Tuning a minibinder against a HutD-family protein

The starting design was a 67-residue minibinder with three helices and a loose tail, modelled against a HutD-family protein from Alphaproteobacteria. The target sequence may represent one domain of that protein.

Target: MGHIEVLRAADRVAMPWKNGGGITHEIAIFPADAGMDDFLWRLSMAEVAAPGPFSAFSGIDRILAVLDGTLHLSGDTIGDIFITPQSTPCAFPGDAAVIGQPIGGPVLDLNAMVRTGAYRAEMRHLAPSDHRVGAPSAAFVALGPVRCEADGIVETLDRLDCLLLEDVMTISFTGTANALLVRFLPA

Starting design: SLSEEEIEFLRELAKEYVENGTAEMDRKIQRILNIEQAIRFYEFVHQFPREAAAASGGSGAASAAQR

Co-folded model of the target and the binder:
């Protein structure tokens, strides 16, 4: 009925930043052939090793979680926020002028971007249990080893592996680790 | 700048956070500390039991990626 795609962390292509301050690993982009100027939604992880500005993206809304480390976000609109793996994911407009600074060491973050007016993104932590996916497109991001089941399909994921879920109603998982669920909702 | 008393307080708070920290504690800390204190606090947190980042980047593909 629905579609499930396993997206292993080891298969991702590293995309170093022009300024040398980090690396982005694209997890998924929609439509699949879209680039930075015409995607409707995009999910990525970034390794942030040095302070620097976030690129401004007009017509985009962003939501960011930290998977490892502590990231200090600062800017006139956003103020000063420290995001850790314990923090609620942080939403902000893509055109906000934001500086990111890793504190005490490098940061790994998860970043969802959506075209304003076409999609909304939601991001929340899940403990091992049965969960409603709640969106026609979603990503399940493992934060450690887990065993997942959706639509009768069982997958074992290691930390940072993802399931891309299309038209899947429920996902269940067991293990010792939590997960992040990213929902992409048509506006 | 931070006093020696403030530094000692932040170090002990960071130790407790590493051992027993929760999302609720994280939120309370960020409400109480000013920016300078928060930076020092999270530096202490990162200093205690650090896990090595094992992610090895792939090739040096042309950088079009943005944060």
């Amino acid at each position: 009925m629905g579609h499930i795609e396993v997206l292993r962390a080891a298969d991702r292509v590293a995309m170093p930043w022009k300024n040398g301050g980090g690396i982005t690993h694209e997890i998924a982009i929609f439509p699949a052939d879209a680039g930075m100027d015409d995607f409707l939604w995009r999910l990525s992880m970034a390794e942030v090793a040095a302070p620097g500005p976030f690129s401004a993206f007009s017509g985009i809304d962003r939501i960011l979680a930290v998977l490892d480390g502590t990231l200090h976000l600062s800017g006139d609109t956003i103020g000063d926020i420290f995001i850790t793996p314990q923090s609620t994911p942080c939403a902000f407009p893509g055109d906000a002028a934001v500086i990111g600074q890793p504190i005490g060491g490098p940061v790994l973050d998860l970043n969802a971007m959506v075209r304003t007016g076409a999609y909304r993104a939601e991001m929340r932590h899940l403990a091992p249990s049965d969960h409603r996916v709640g969106a026609p497109s979603a990503a399940f991001v493992a934060l450690g080893p887990v065993r997942c089941e959706a639509d009768g399909i069982v997958e074992t994921l290691d930390r940072l592996d993802c399931l891309l879920l299309e038209d899947v109603m429920t996902i269940s998982f067991t293990g010792t680790a939590n997960a992040l669920l990213v929902r992409f909702l048509p506006a | 700048s931070l006093s020696e008393e403030e530094i000692e307080f932040l170090r002990e708070l960071a130790k407790e956070y590493v051992e027993n920290g929760t999302a609720e504690m994280d939120r309370k800390i960020q409400r109480i500390l000013n920016i300078e204190q928060a930076i020092r606090f999270y530096e202490f947190v990162h200093q205690f039991p650090r896990e090595a980042a094992a992610a090895s980047g792939g090739s040096g593909a042309a950088s079009a990626a943005q944060r």

The binder's third helix lay across a target strand and the loops beside it. Binder Ile35 rested on target Asp80, Ala38 on Phe82, and Ile39 on Phe82 and Ile103, while Tyr42 touched target Thr70, Phe82, Thr84 and Ile103. Further along, binder His46 and Arg50 met the target loop around Gly104. From the first two helices, Tyr17, Asp26 and Gln30 hydrogen-bonded to target Thr84, Ser87 and the Phe82 backbone, respectively. In the tail, Arg67 formed a salt bridge with target Asp109.

Nothing here was measured: the structures were computed, and the effect of every swap was inferred from those predictions. Each mutant was built on the best design so far, called the current lead, and compared with it.

The first mutant carried A23P, in the binder's second helix, where alanine only grazed target Gln86. If tested, it should come out level with the starting design. The proline settled against Gln86 and the binder moved somewhat on the target, but the closer contact brought no predicted gain, and the swap was not kept.

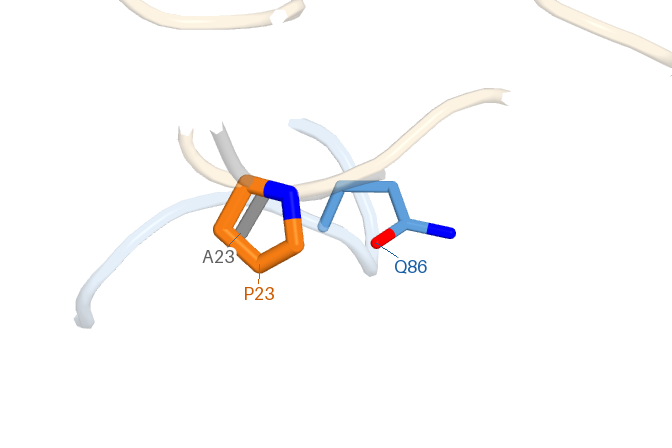
A23P beside target Gln86, with the old side chain in gray, the new one in orange and target residues in blue. These views use one predicted model apiece and draw its polar contacts as dashes; only those that persist from model to model count as bonds in the text.

G21L replaced a glycine in the loop between the first two helices, which also lay just within reach of target Gln86. Following this swap, the target was predicted to be bound far worse than by the current lead. No reliable placement of the binder emerged. Glycine can adopt backbone angles that are costly for leucine, so the turn may have needed that freedom to position the helices. Gly21 stayed.

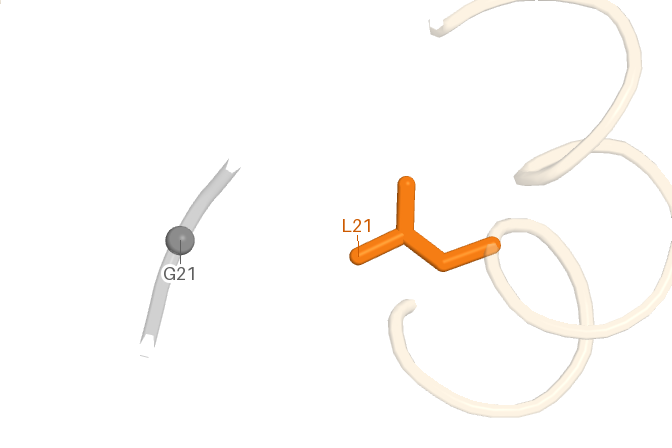
G21L, with the mutant laid onto the earlier design's pose and no target residue near enough to draw.

G57I changed a residue late in the third helix that made no consistent contact with the target. The expected effect on affinity was essentially none. The binding position shifted, but isoleucine found no lasting partner either. A hydrophobic side chain has little to offer without a surface to cover, and the lead was unchanged.

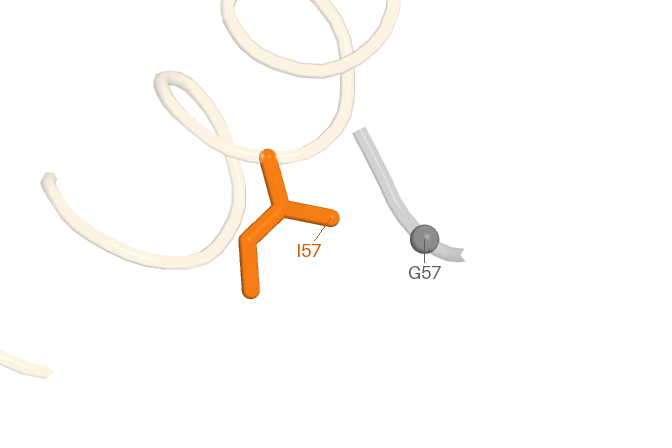
G57I, with the old binder laid onto the new pose and no target residue near enough to draw.

P49Y/S63A/A64D combined a swap in the third helix with two in the tail. Pro49 and Ala64 had no regular target contact, and Ser63 brushed target Pro16. The model suggested that the combination enhanced recognition of the target, and it became the current lead. None of the new side chains held a contact, but the binder repositioned and its Asp26 gained a hydrogen bond to target Thr84. Removing a proline may have steadied the helix, though the swaps arrived together and none can be credited alone.

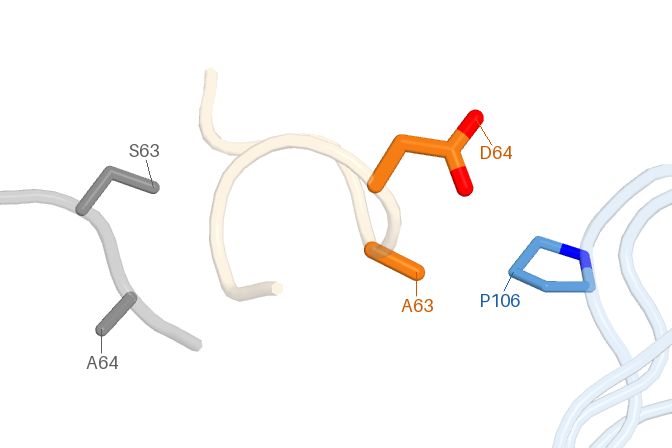
S63A and A64D near target Pro106, with the old binder laid onto the new pose.

R67Q altered the binder's C-terminal residue, which in the new lead no longer engaged the target consistently. This mutant's affinity was estimated to be close to that of the current lead. Glutamine made only glancing contact with target Arg159. The positive charge at the end of the tail appeared dispensable, but removing it offered nothing, so Arg67 remained.

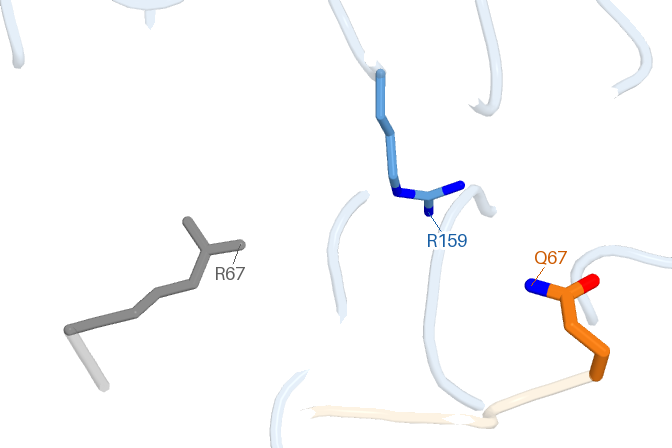
R67Q near target Arg159, with the old binder laid onto the new pose.

A38L enlarged a third-helix side chain that sat against target Phe82. If tested, this mutant should come out ahead of the current lead. Leucine lay against the same ring, and binder Ile35, one helical turn away, now reached it too. The larger nonpolar side chain probably covered the phenylalanine more fully than a methyl group could, shielding more of it from water. The swap was carried forward.

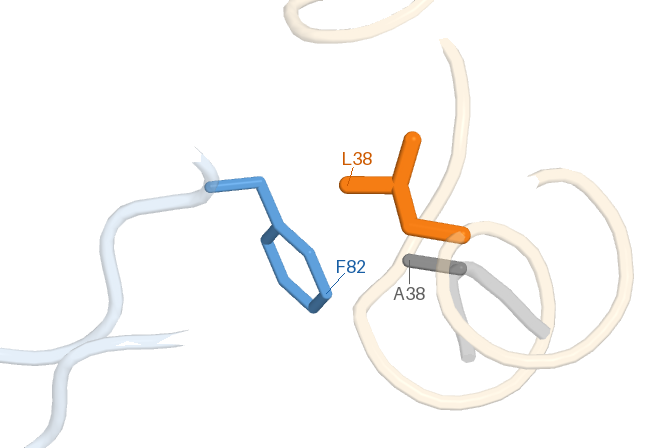
A38L against target Phe82.

I35H changed that neighbouring isoleucine, which touched target Asp80 and Phe82. Following the swap, the target was expected to be bound worse than by the current lead. Histidine hydrogen-bonded to Asp80 and leaned on target His72 and Phe82, while binder Glu43 picked up contact with target Gly104. These additions do not explain the decline. Possibly an exposed hydrogen bond, which must compete with water, was poor payment for losing an aliphatic side chain beside Phe82. Ile35 was retained.

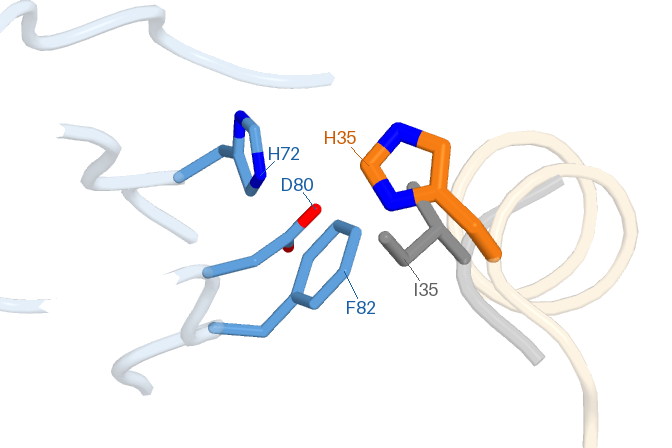
I35H among target His72, Asp80 and Phe82.

H46N lay further along the third helix, where histidine nestled against target Gly69 and Gly104 and hydrogen-bonded to Thr70. The predicted effect on affinity was beneficial. Asparagine preserved those interactions and added a hydrogen bond to the backbone of target Ile103, although binder Ala23 lost its packing against target Gln86. Glycine-rich loops leave their backbone accessible, and a compact amide, able both to donate and to accept hydrogen bonds, seemed well matched to this one. The mutant became the current lead.

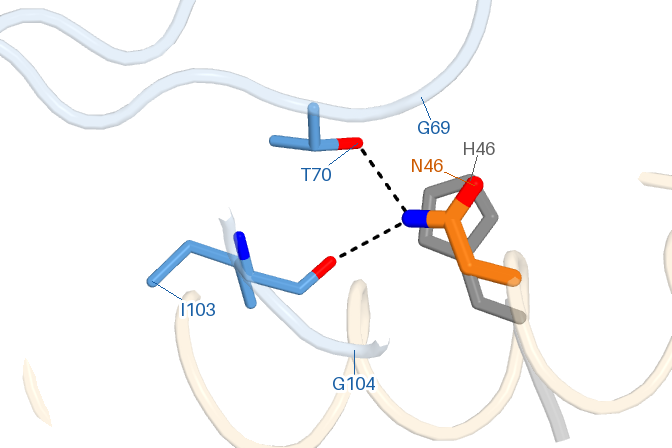
H46N among target Gly69, Thr70, Ile103 and Gly104.

D26N removed the charge from a second-helix aspartate that hydrogen-bonded to target Thr84 and Ser87 and rested against Gln86. The model suggested that this hindered recognition of the target. Asparagine still bonded to Thr84 and Ser87, but it no longer rested on Gln86, and the backbone of binder Ala23 lost its hydrogen bond to that residue. A charged carboxylate generally accepts hydrogen bonds from hydroxyls more strongly than a neutral amide does, so similar-looking bonds may have been weaker. The aspartate stayed.

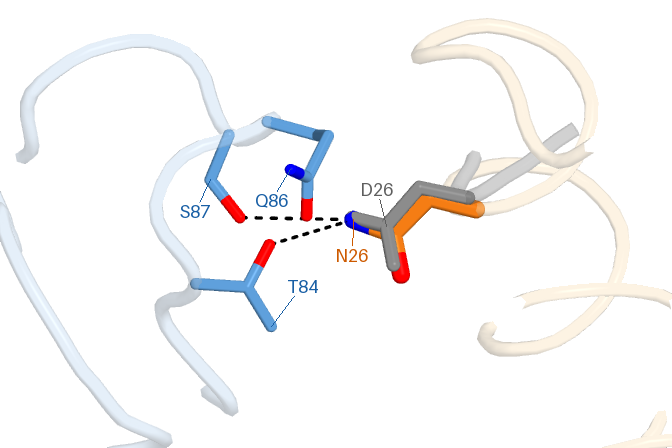
D26N beside target Thr84, Gln86 and Ser87.

Q66A trimmed a tail residue that lay against target Arg159. The mutant's affinity was estimated to be about that of the current lead. Alanine held no lasting contact, which suggested that the glutamine's contact had been worth little, as is common for a flexible terminus. The lead did not change.

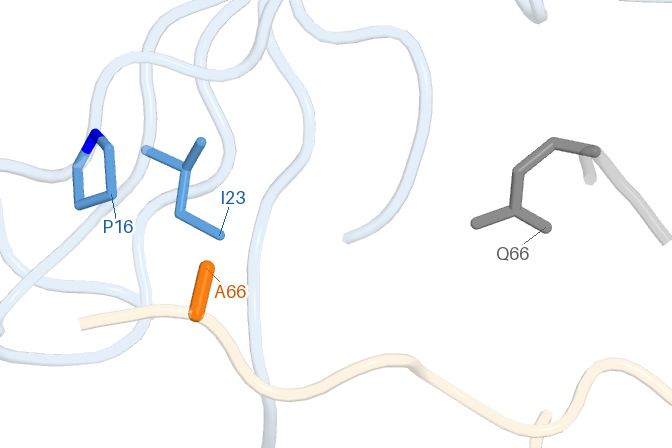
Q66A near target Pro16 and Ile23, with the old binder laid onto the new pose.

N46K replaced the asparagine that sat against target Gly69 and Gly104 and bonded to Thr70 and the Ile103 backbone. If tested, this mutant should come out far behind the current lead. The model could not dock it with any certainty. Lysine is long and charged, and its side chain cannot accept hydrogen bonds, so it probably fitted badly into a site that had accommodated histidine and favored asparagine. Asn46 was kept.

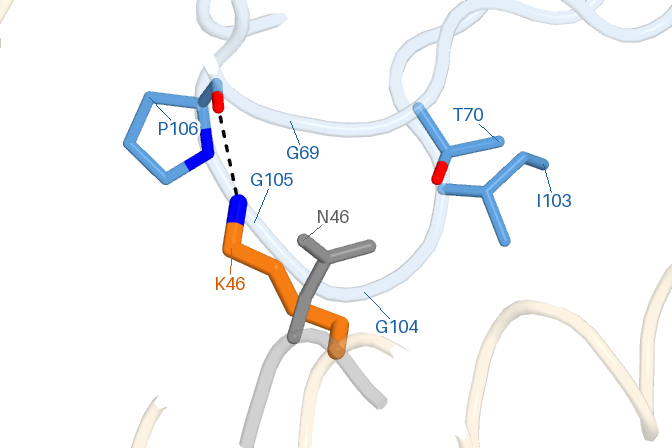
N46K with target Gly69, Thr70, Ile103, Gly104, Gly105 and Pro106.

A23N/Q30F/L38H changed three interface residues at once. The Ala23 backbone had bonded to target Gln86, Gln30 had bonded to the backbone of target Phe82, and Leu38 had covered that residue's ring. Following these swaps, the target was predicted to be bound far worse than by the current lead, and the mutant was set aside. Its position on the target was too uncertain to read contacts from. Phenylalanine cannot supply glutamine's side-chain hydrogen bond, and histidine is more polar than leucine, but the damage could not be assigned to any one swap.

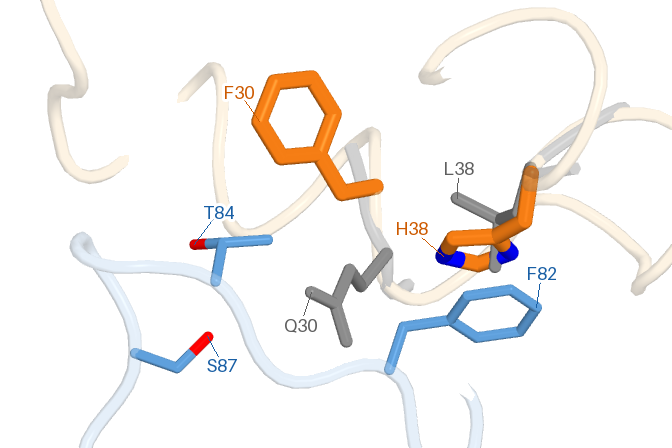
Q30F and L38H near target Phe82, Thr84 and Ser87, with the mutant laid onto the earlier design's pose.

Y42R exchanged the third-helix tyrosine that spanned target Thr70, Phe82, Thr84 and Ile103. The computed effect on affinity was strongly detrimental, and no dependable binding arrangement remained. The broad aromatic ring had bridged the target strand and adjoining loops. Arginine probably could not reproduce that fit, and it would have brought a charge into an uncharged, partly hydrophobic patch. Tyr42 stayed.

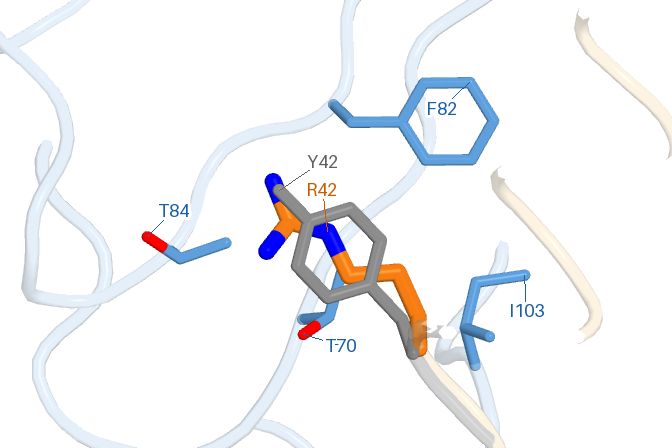
Y42R near target Thr70, Phe82, Thr84 and Ile103, with the mutant laid onto the earlier design's pose.

Y17Q changed a first-helix tyrosine that by now only skimmed target Thr84 and Gln86. The model suggested that the swap did not appreciably affect recognition. Glutamine hydrogen-bonded to Gln86, and binder Ala23 regained its packing there, but binder Asp26 lost both its contact with Gln86 and its bond to target Ser87. Gains and losses at this polar edge apparently cancelled, and the swap was not adopted.

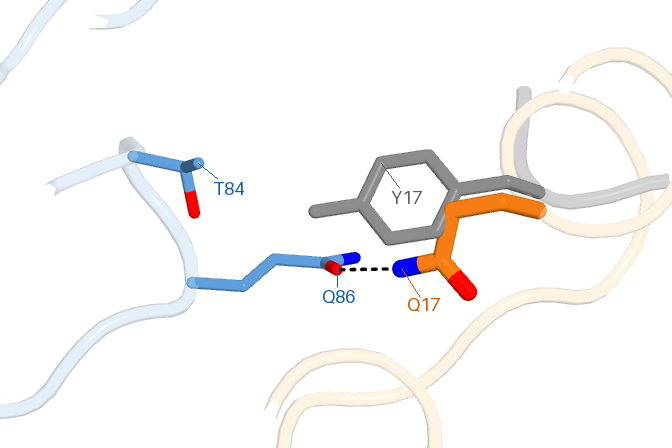
Y17Q beside target Thr84 and Gln86.

Q66R placed a positive charge at the tail position where glutamine touched target Arg159. This mutant's affinity was estimated to be close to that of the current lead. The new arginine had no stable target partner. As with alanine here, the contact vanished at no evident cost, pointing again to a tail that contributed little. Gln66 remained.

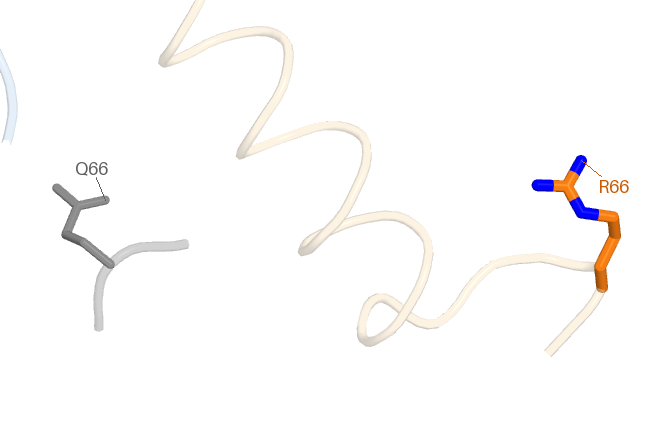
Q66R, with the old binder laid onto the new pose and no target residue near enough to draw.

D26Q put a longer, neutral side chain in place of the aspartate that bonded to target Thr84 and Ser87 and touched Gln86. If tested, it should come out behind the current lead. Glutamine kept the bonds to both hydroxyl-bearing residues and pressed against Thr84, but the bonds from binder Ala23 to target Gln86 and from binder Gln30 to the Phe82 backbone disappeared. Since asparagine had also fallen short, length alone was an unlikely explanation. Both amides lacked the negative charge and both disturbed neighbouring bonds, so Asp26 was retained.

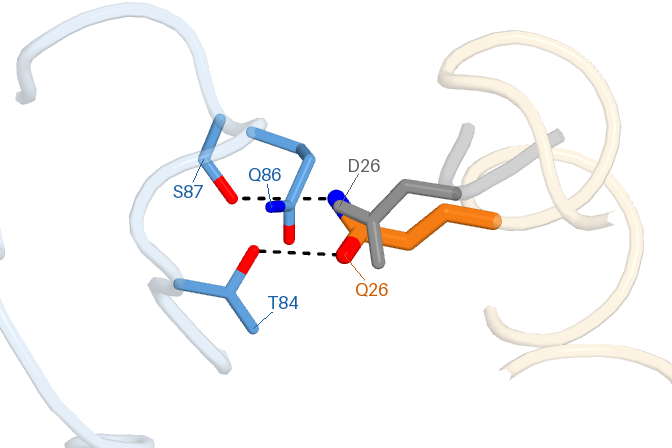
D26Q beside target Thr84, Gln86 and Ser87.

Q30F/L38W/N46E replaced the glutamine bonded to the backbone of target Phe82, the leucine on its ring, and the asparagine bonded to target Thr70 and Ile103. Following these swaps, the target was expected to be bound far worse than by the current lead. No trustworthy complex was predicted, and the mutant was dropped. Two large aromatics may have crowded Phe82, and glutamate could not donate hydrogen bonds as asparagine had. Both combinations containing Q30F fared badly, but that swap was never tried alone, so its share remained unknown.

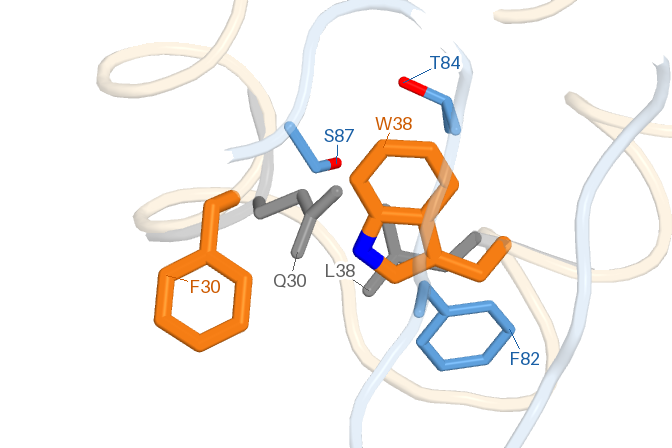
Q30F and L38W near target Phe82, Thr84 and Ser87, with the mutant laid onto the earlier design's pose.

The best design overall carried A38L/H46N/P49Y/S63A/A64D. It was predicted to bind far better than the starting design, and its interface was modelled with confidence.

Final design: SLSEEEIEFLRELAKEYVENGTAEMDRKIQRILNIEQLIRFYEFVNQFYREAAAASGGSGAAADAQR

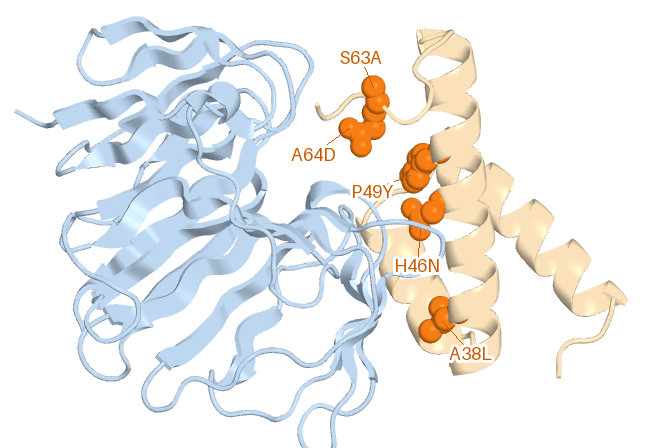
The whole final complex, with the target in pale blue, the binder in pale orange and the side chains that differ from the start as orange spheres.

For this target, the predictions favored a helix that covered Phe82 and Ile103 with largely nonpolar side chains. On the binder, that meant leucine rather than alanine at 38, isoleucine rather than histidine at 35, and the aromatic Tyr42 at the centre, with Ile39 present throughout but never varied. Short polar side chains were favored on either side of this core: Asn46 for target Thr70 and the Ile103 backbone, and the negatively charged Asp26 for target Thr84 and Ser87. Binder Gln30 and Arg50 also bonded to the target backbone, at Phe82 and Gly104, though their individual worth was not established.

The predictions argued against long, positively charged residues at binder positions 42 and 46, neutral amides at 26, leucine in place of Gly21, and the combined changes tried around target Phe82. Single swaps at 17, 23, 57, 66 and 67 made little predicted difference. An added hydrogen bond was not enough in itself, and the favored side chains were those whose size and polarity suited the patch of target beneath them.